The target is ribonuclease P protein component 2, a subunit of the archaeal enzyme that trims the 5′ ends of precursor tRNAs.

Target sequence: MKNLLPSLRESNRYVAFELISNNKIDSKEVEKGLEKEILGFFGALELAKSSFKLINFKKDKGIIKVNRKYLSKLKAALTLTNNINNKKIMIKSLATSGILKKAKSRL

The starting design is a 92-residue minibinder: MKIKEKLMKLFKKFPGSPVGDLLIDVAQGDEGVTEKRIKDAVEEFKKLSPKEQKEILEMMDLLLEFRPGMPPKAKKKMLEIKKLFKKYVKNN

The predicted pose of the binder on its target:
Amino acid sequence: MKNLLPSLRESNRYVAFELISNNKIDSKEVEKGLEKEILGFFGALELAKSSFKLINFKKDKGIIKVNRKYLSKLKAALTLTNNINNKKIMIKSLATSGILKKAKSRL
Amino acid sequence: MKIKEKLMKLFKKFPGSPVGDLLIDVAQGDEGVTEKRIKDAVEEFKKLSPKEQKEILEMMDLLLEFRPGMPPKAKKKMLEIKKLFKKYVKNN
Repeated sequence: MKNLLPSLRESNRYVAFELISNNKIDSKEVEKGLEKEILGFFGALELAKSSFKLINFKKDKGIIKVNRKYLSKLKAALTLTNNINNKKIMIKSLATSGILKKAKSRL
Repeated sequence: MKIKEKLMKLFKKFPGSPVGDLLIDVAQGDEGVTEKRIKDAVEEFKKLSPKEQKEILEMMDLLLEFRPGMPPKAKKKMLEIKKLFKKYVKNN
């Protein structure tokens, strides 16, 4: 049996982003804060299906992994995320790619 | 608070559409916003109902209010797209 089109099943997308804030926010704060905001936008079932994961966060930049089917919802949730731990923030999208290495190159 | 809730409802109504995706990418400052994407979004906007067109224009206004720290280039692009959309607004 030949491989079916992987992109039609569990294809991942990687969003490179920059967090813009007047305050330093560490990786664990960012992960928990983003998950909280995305949970509020998606709901628990959709969040679980999305395979959301913060892969990397350094120097106010990072990579979010998500299933291709949830990319639009993720970007909407990121746009609505204006606060983490009562610190005002803004998330700027830098690039989106189906390949982790390519998204990392845009940091 | 009410702006975020209104945006949330509007975003859930238009996910994955050329118009909705374009506006979110512009608001995020994504430099991959091409003239072709804008043209495709305008063609979709023309096909929307008058109610949907008003909702898209409202979404743009709410994004500008909600993200005042939006990069100057992104803000300018959002306003340019709004002007293009307004040319095709239907009554009803």

The site centres on a target helix bearing S72, K73, K75, A76, L78, T79 and L80, with N82 in the loop beyond. Helical E37 and F41 flank it on one side, and the strand containing M90 to S93 on the other. All structures and outcomes here are computed, so every verdict on binding is a prediction from a modelled interface, not a measurement.

At the start, the binder's first helix lays L7, M8 and F11 around target L80, while its K4 pairs with target E37. The second helix presents D21, I24, D25 and Q28 to the central helix and strand. Binder F66 and R67 cover the end of that target helix.

## Trial 1: G29A

G29A, in the loop after the binder's second helix, leaves predicted binding about the same. The glycine only grazes target S93, whereas the alanine rests against K92. Binder D30 also gains a hydrogen bond to target S93, and binder R67 settles against target T79. These additions bring no clear benefit, and the starting design remains the running best.

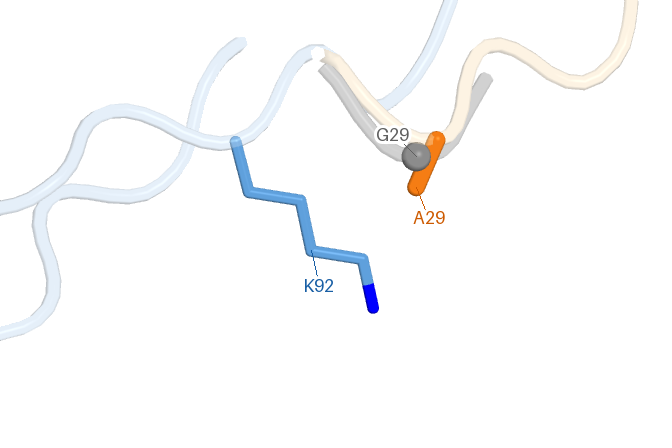
G29A beside target K92, with the old side chain in gray, the new one in orange and target residues in blue. Only one of the repeated predictions is pictured each time, with dashes for its possible hydrogen bonds; the text follows the consensus of the predictions, so the two can differ.

## Trial 2: I24D

I24D, in the second helix, is predicted to diminish binding sharply. The isoleucine lies against target K75 and A76. Aspartate keeps those contacts and adds hydrogen bonds to T79 and the A76 backbone, while binder Q28 trades its bonds to the target's I91 and S93 backbone for others. The likely problem is the cost of stripping water from a carboxylate where a hydrocarbon used to sit, which the new bonds seem unable to repay.

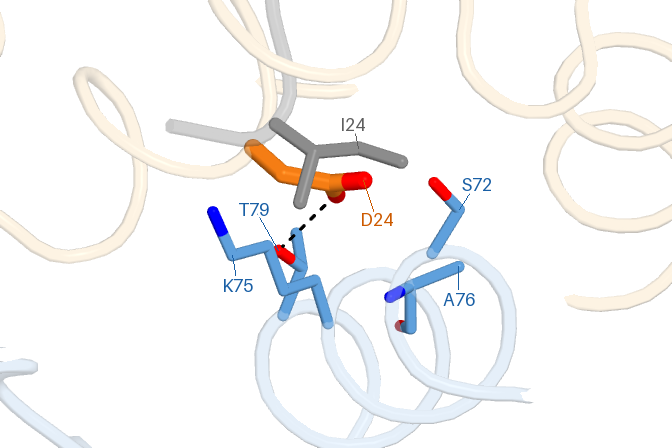
I24D with target S72, K75, A76 and T79.

## Trial 3: I24R

With I24R, the design comes out behind the running best in the prediction. Arginine still contacts target K75 and A76, but binder Q28 again gives up its side-chain bonds to the strand backbone. Arginine's aliphatic stem may partly stand in for isoleucine, though its positive charge is probably unwelcome beside K75.

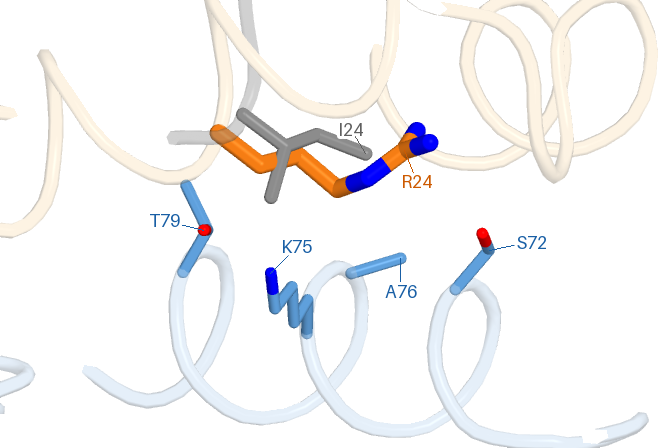
I24R among target S72, K75, A76 and T79.

## Trial 4: R67K

The loop substitution R67K is computed to be unfavorable. Arginine lies along target M90 and hydrogen-bonds to the backbone of both T79 and I91, bridging helix and strand. Lysine retains M90 and I91 but loses T79. Since the charge is unchanged, the branched guanidinium group, with its several donors, appears to be what matters. R67 stays.

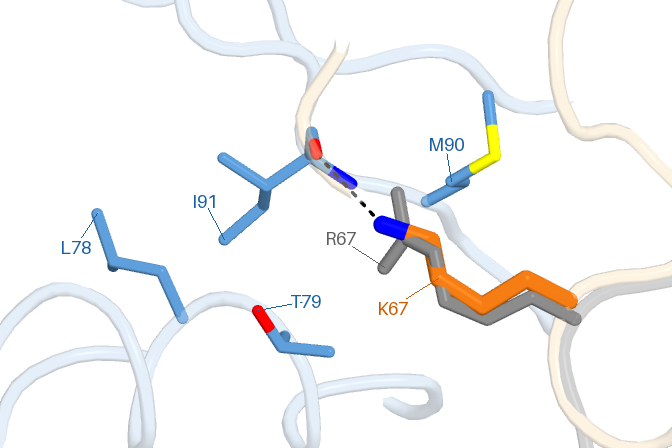
R67K near target L78, T79, M90 and I91.

## Trial 5: I24M

I24M makes the design less likely to bind, by the model. Methionine touches target K75 and A76 as isoleucine does, and binder G16 and D30 gain hydrogen bonds, yet Q28 once more loses its side-chain bonds to the strand backbone. Charge cannot be the whole explanation at position 24. All three replacements disturb Q28, suggesting that isoleucine's compact, branched shape helps seat this helix, and it is retained.

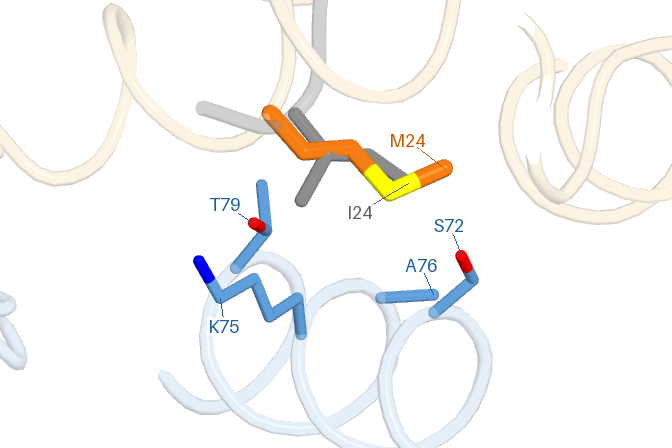
I24M alongside target S72, K75, A76 and T79.

## Trial 6: P15V

P15V, in the loop after the first helix, is predicted to boost binding greatly. Proline has no lasting contact with the target, while valine nestles against S72 and K73. Farther away, binder R67 gains contact with target T79, and binder P71 with target K92. Valine plausibly extends the interface over an uncovered patch, and removing the proline ring may also let the loop adjust. This becomes the running best.

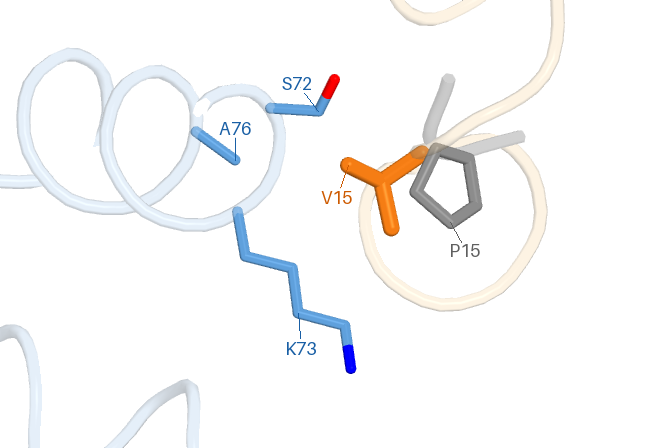
P15V with target S72, K73 and A76.

## Trial 7: G29A

On the V15 background, G29A again makes no appreciable difference to the prediction. Alanine, like glycine, only brushes target S93. The backbone bond from binder Q28 to S93 is lost, as is the contact of binder P71 with target K92. A methyl group seems to offer little here, and G29 stays.

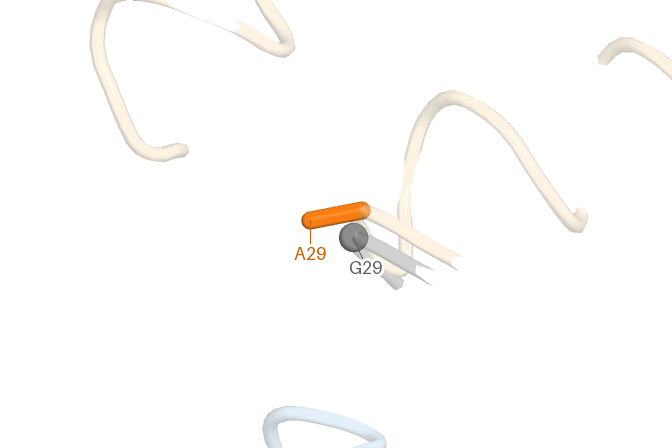
G29A, with no target residue close enough to be drawn.

## Trial 8: V15T

V15T comes out level with the running best in the prediction. Threonine has nearly the shape of valine and meets the same target residues, S72 and K73. This suggests that a small branched side chain suffices, even with a hydroxyl in place of a methyl. V15 is carried forward.

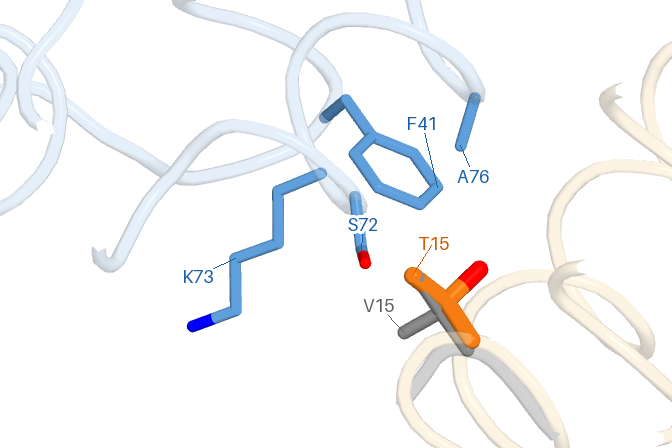
V15T near target F41, S72, K73 and A76.

## Trial 9: R67I

The model finds R67I less likely to bind. Isoleucine preserves the packing against target T79 and M90, but its side chain cannot donate arginine's hydrogen bonds to the T79 and I91 backbone. Binder F66 and P68 pick up contacts around target N82, while binder K4 and Q28 lose hydrogen bonds. Nonpolar contact alone apparently cannot replace arginine.

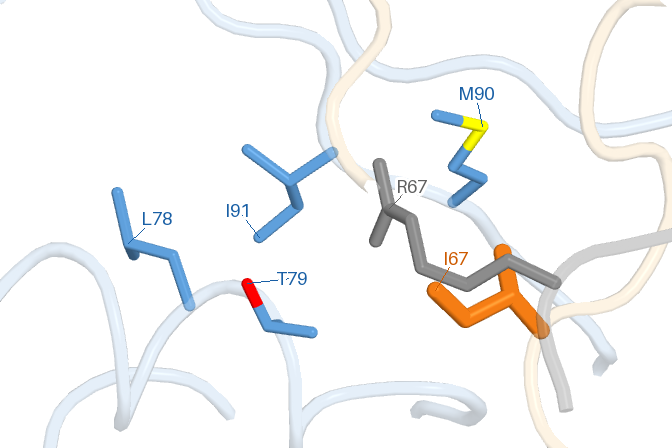
R67I with target L78, T79, M90 and I91.

## Trial 10: F66N

F66N, in the fourth helix, is predicted to diminish binding. The phenyl ring covers target L80 and N82, whereas asparagine holds no steady contact. Binder K4 also loses its bond to the L80 backbone. A short polar side chain probably leaves this edge of the hydrophobic patch exposed.

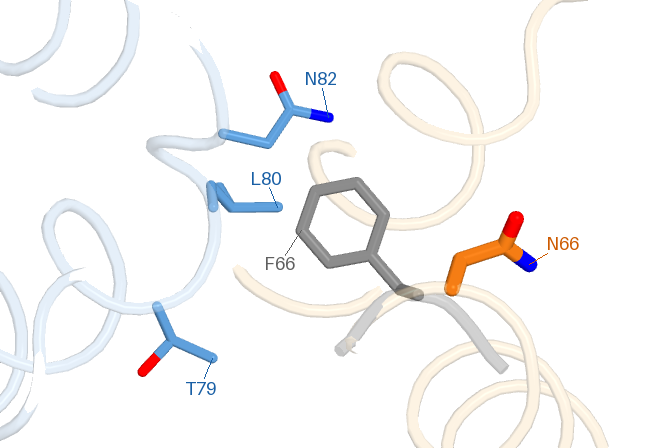
F66N beside target T79, L80 and N82.

## Trial 11: D25S

D25S, in the second helix, is computed to be roughly neutral. The aspartate's salt bridge to target K75 disappears, and serine makes no lasting contact in its place. That ion pair seems to contribute little, as is common where water competes for both charges. The running best keeps D25.

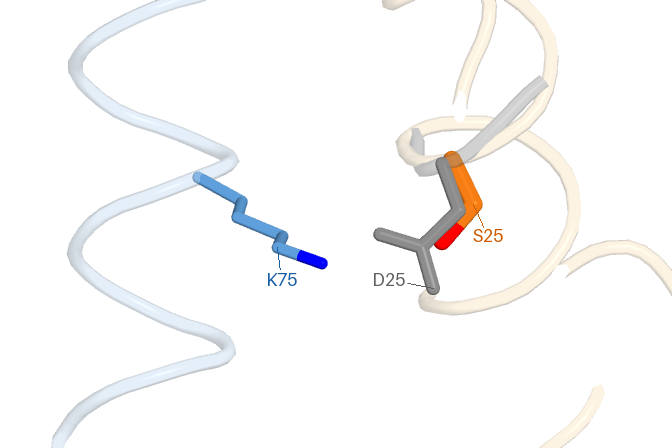
D25S and target K75.

## Trial 12: R67T

R67T falls behind in the prediction. Threonine keeps none of arginine's contacts with target T79, M90 and I91, and binder P71 leaves target K92. It is presumably too short to reach. Like lysine and isoleucine, it fails to supply the pair of hydrogen bonds linking helix and strand.

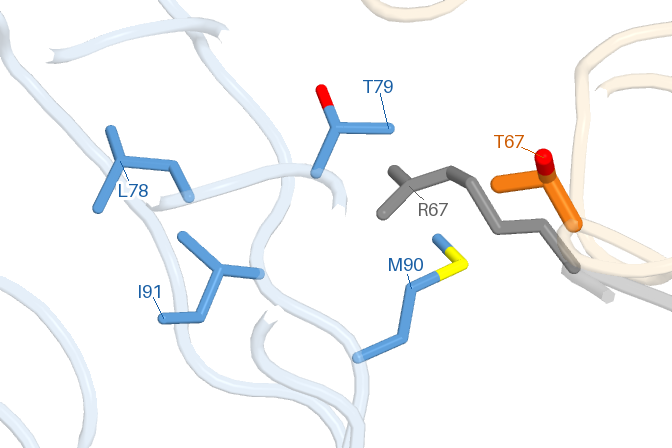
R67T near target L78, T79, M90 and I91.

## Trial 13: F66V

F66V is computed to be unfavorable. Valine loses the ring's contact with target L80 and only skims N82. Binder K4 gains a bond to N82, but binder Q28 and P71 each lose a contact with the strand. Taken with F66N, this suggests that position 66 needs size and reach, which a small hydrophobic residue lacks.

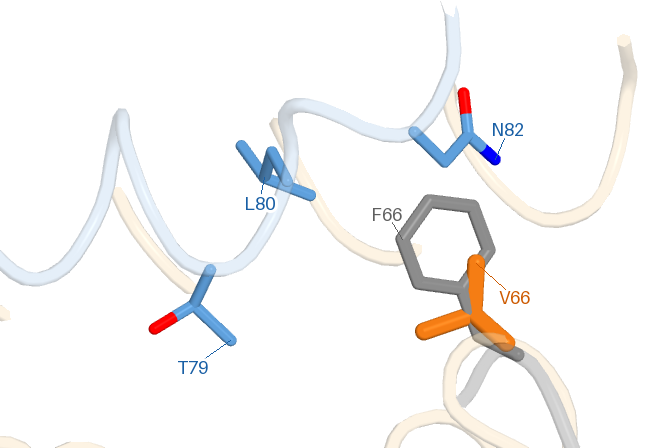
F66V with target T79, L80 and N82.

## Trial 14: F66W

With F66W, predicted binding is essentially unchanged. Tryptophan maintains the contacts with target L80 and N82 and adds hydrogen bonding to the T79 and L80 backbone. Meanwhile, binder R67 and K4 lose their own bonds to those residues, so the indole may simply be taking over their partners. Either aromatic appears to serve, and F66 remains.

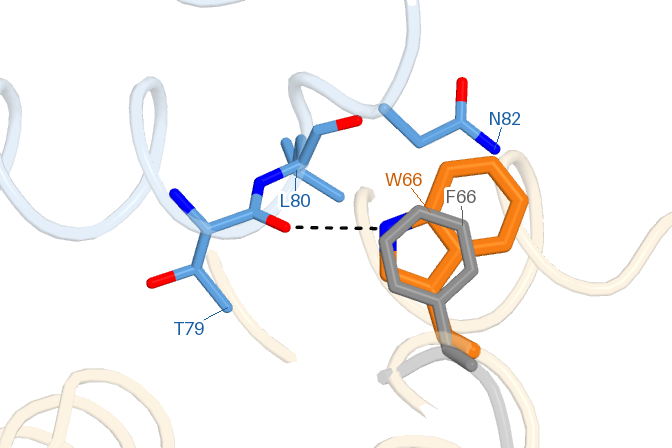
F66W alongside target T79, L80 and N82.

## Trial 15: L7F

L7F, in the first helix, makes the design far less likely to bind, by the model. Phenylalanine touches target L80 as leucine does, but binder K4 loses its hold on L80 and binder F11 parts from target F41. The larger ring probably crowds a closely fitted cluster and displaces its neighbours. L7 is kept.

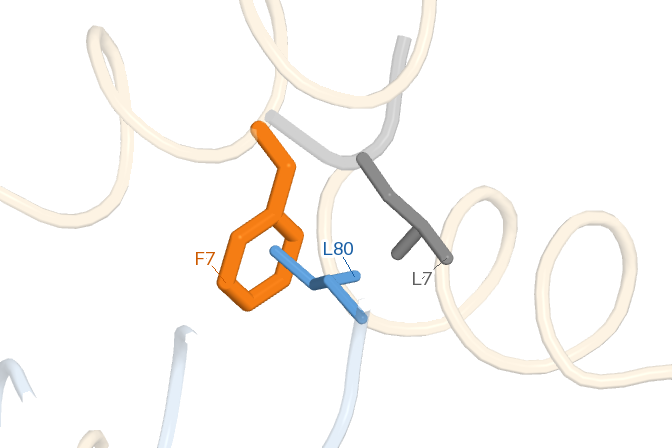
L7F beside target L80.

## Trial 16: Q28L

Q28L, in the second helix, comes out ahead in the prediction. Glutamine's side chain hydrogen-bonds to target T79 and the backbone of I91 and S93. Leucine gives up those bonds and fits among K75, L78, T79 and S93, preserving the backbone-to-backbone bond with S93. Binder D30 also gains packing and a hydrogen bond at S93. The groove between helix and strand seems to suit a nonpolar side chain, which is cheaper to bury than an amide. This becomes the running best.

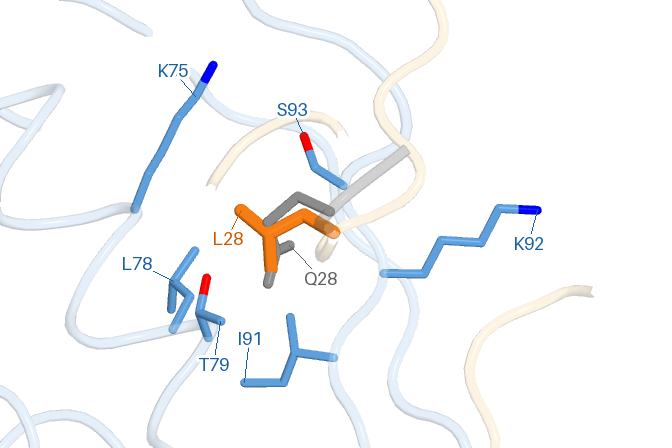
Q28L among target K75, L78, T79, I91, K92 and S93.

## The final design and what the target wants

The overall best carries P15V and Q28L, and its interface is modelled with confidence. It is predicted to be far more likely to bind than the start.

Final sequence: MKIKEKLMKLFKKFVGSPVGDLLIDVALGDEGVTEKRIKDAVEEFKKLSPKEQKEILEMMDLLLEFRPGMPPKAKKKMLEIKKLFKKYVKNN

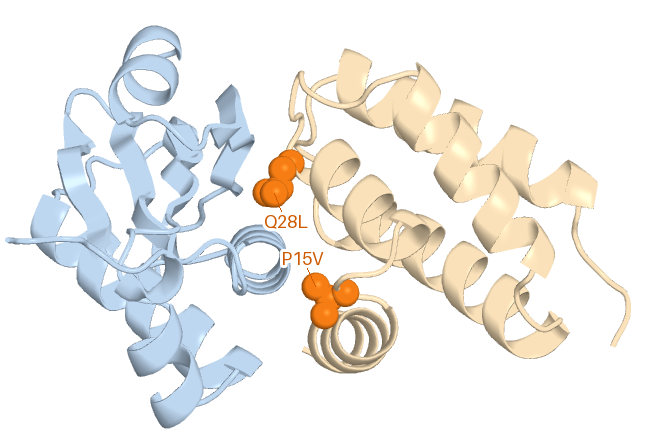
The final complex, with the target in pale blue, the binder in pale orange and the P15V and Q28L side chains as orange spheres.

The predictions favor closely fitted nonpolar coverage of the target's central helix. Binder L7, M8 and F11 cluster on the patch around target F41 and L80, although only L7 is tested. Isoleucine is preferred at binder position 24, over target K75 and A76. A small branched residue at 15, valine or threonine, extends the coverage to target S72 and K73. Leucine at 28 fills the groove beside the strand, and a large aromatic at 66 covers target L80 and N82.

Among the polar contacts tested, the predictions favor keeping binder R67, which bridges the backbone of target T79 and I91. The binder's D25 salt bridge appears dispensable, and alanine at 29 adds nothing evident.

They disfavor a bulky ring at binder position 7, charge or a longer chain at 24, small residues at 66, and replacing the arginine at 67. Extra hydrogen bonds are a poor guide on this surface: I24D adds some and is predicted to bind much more weakly, while Q28L gives some up and is predicted to bind better.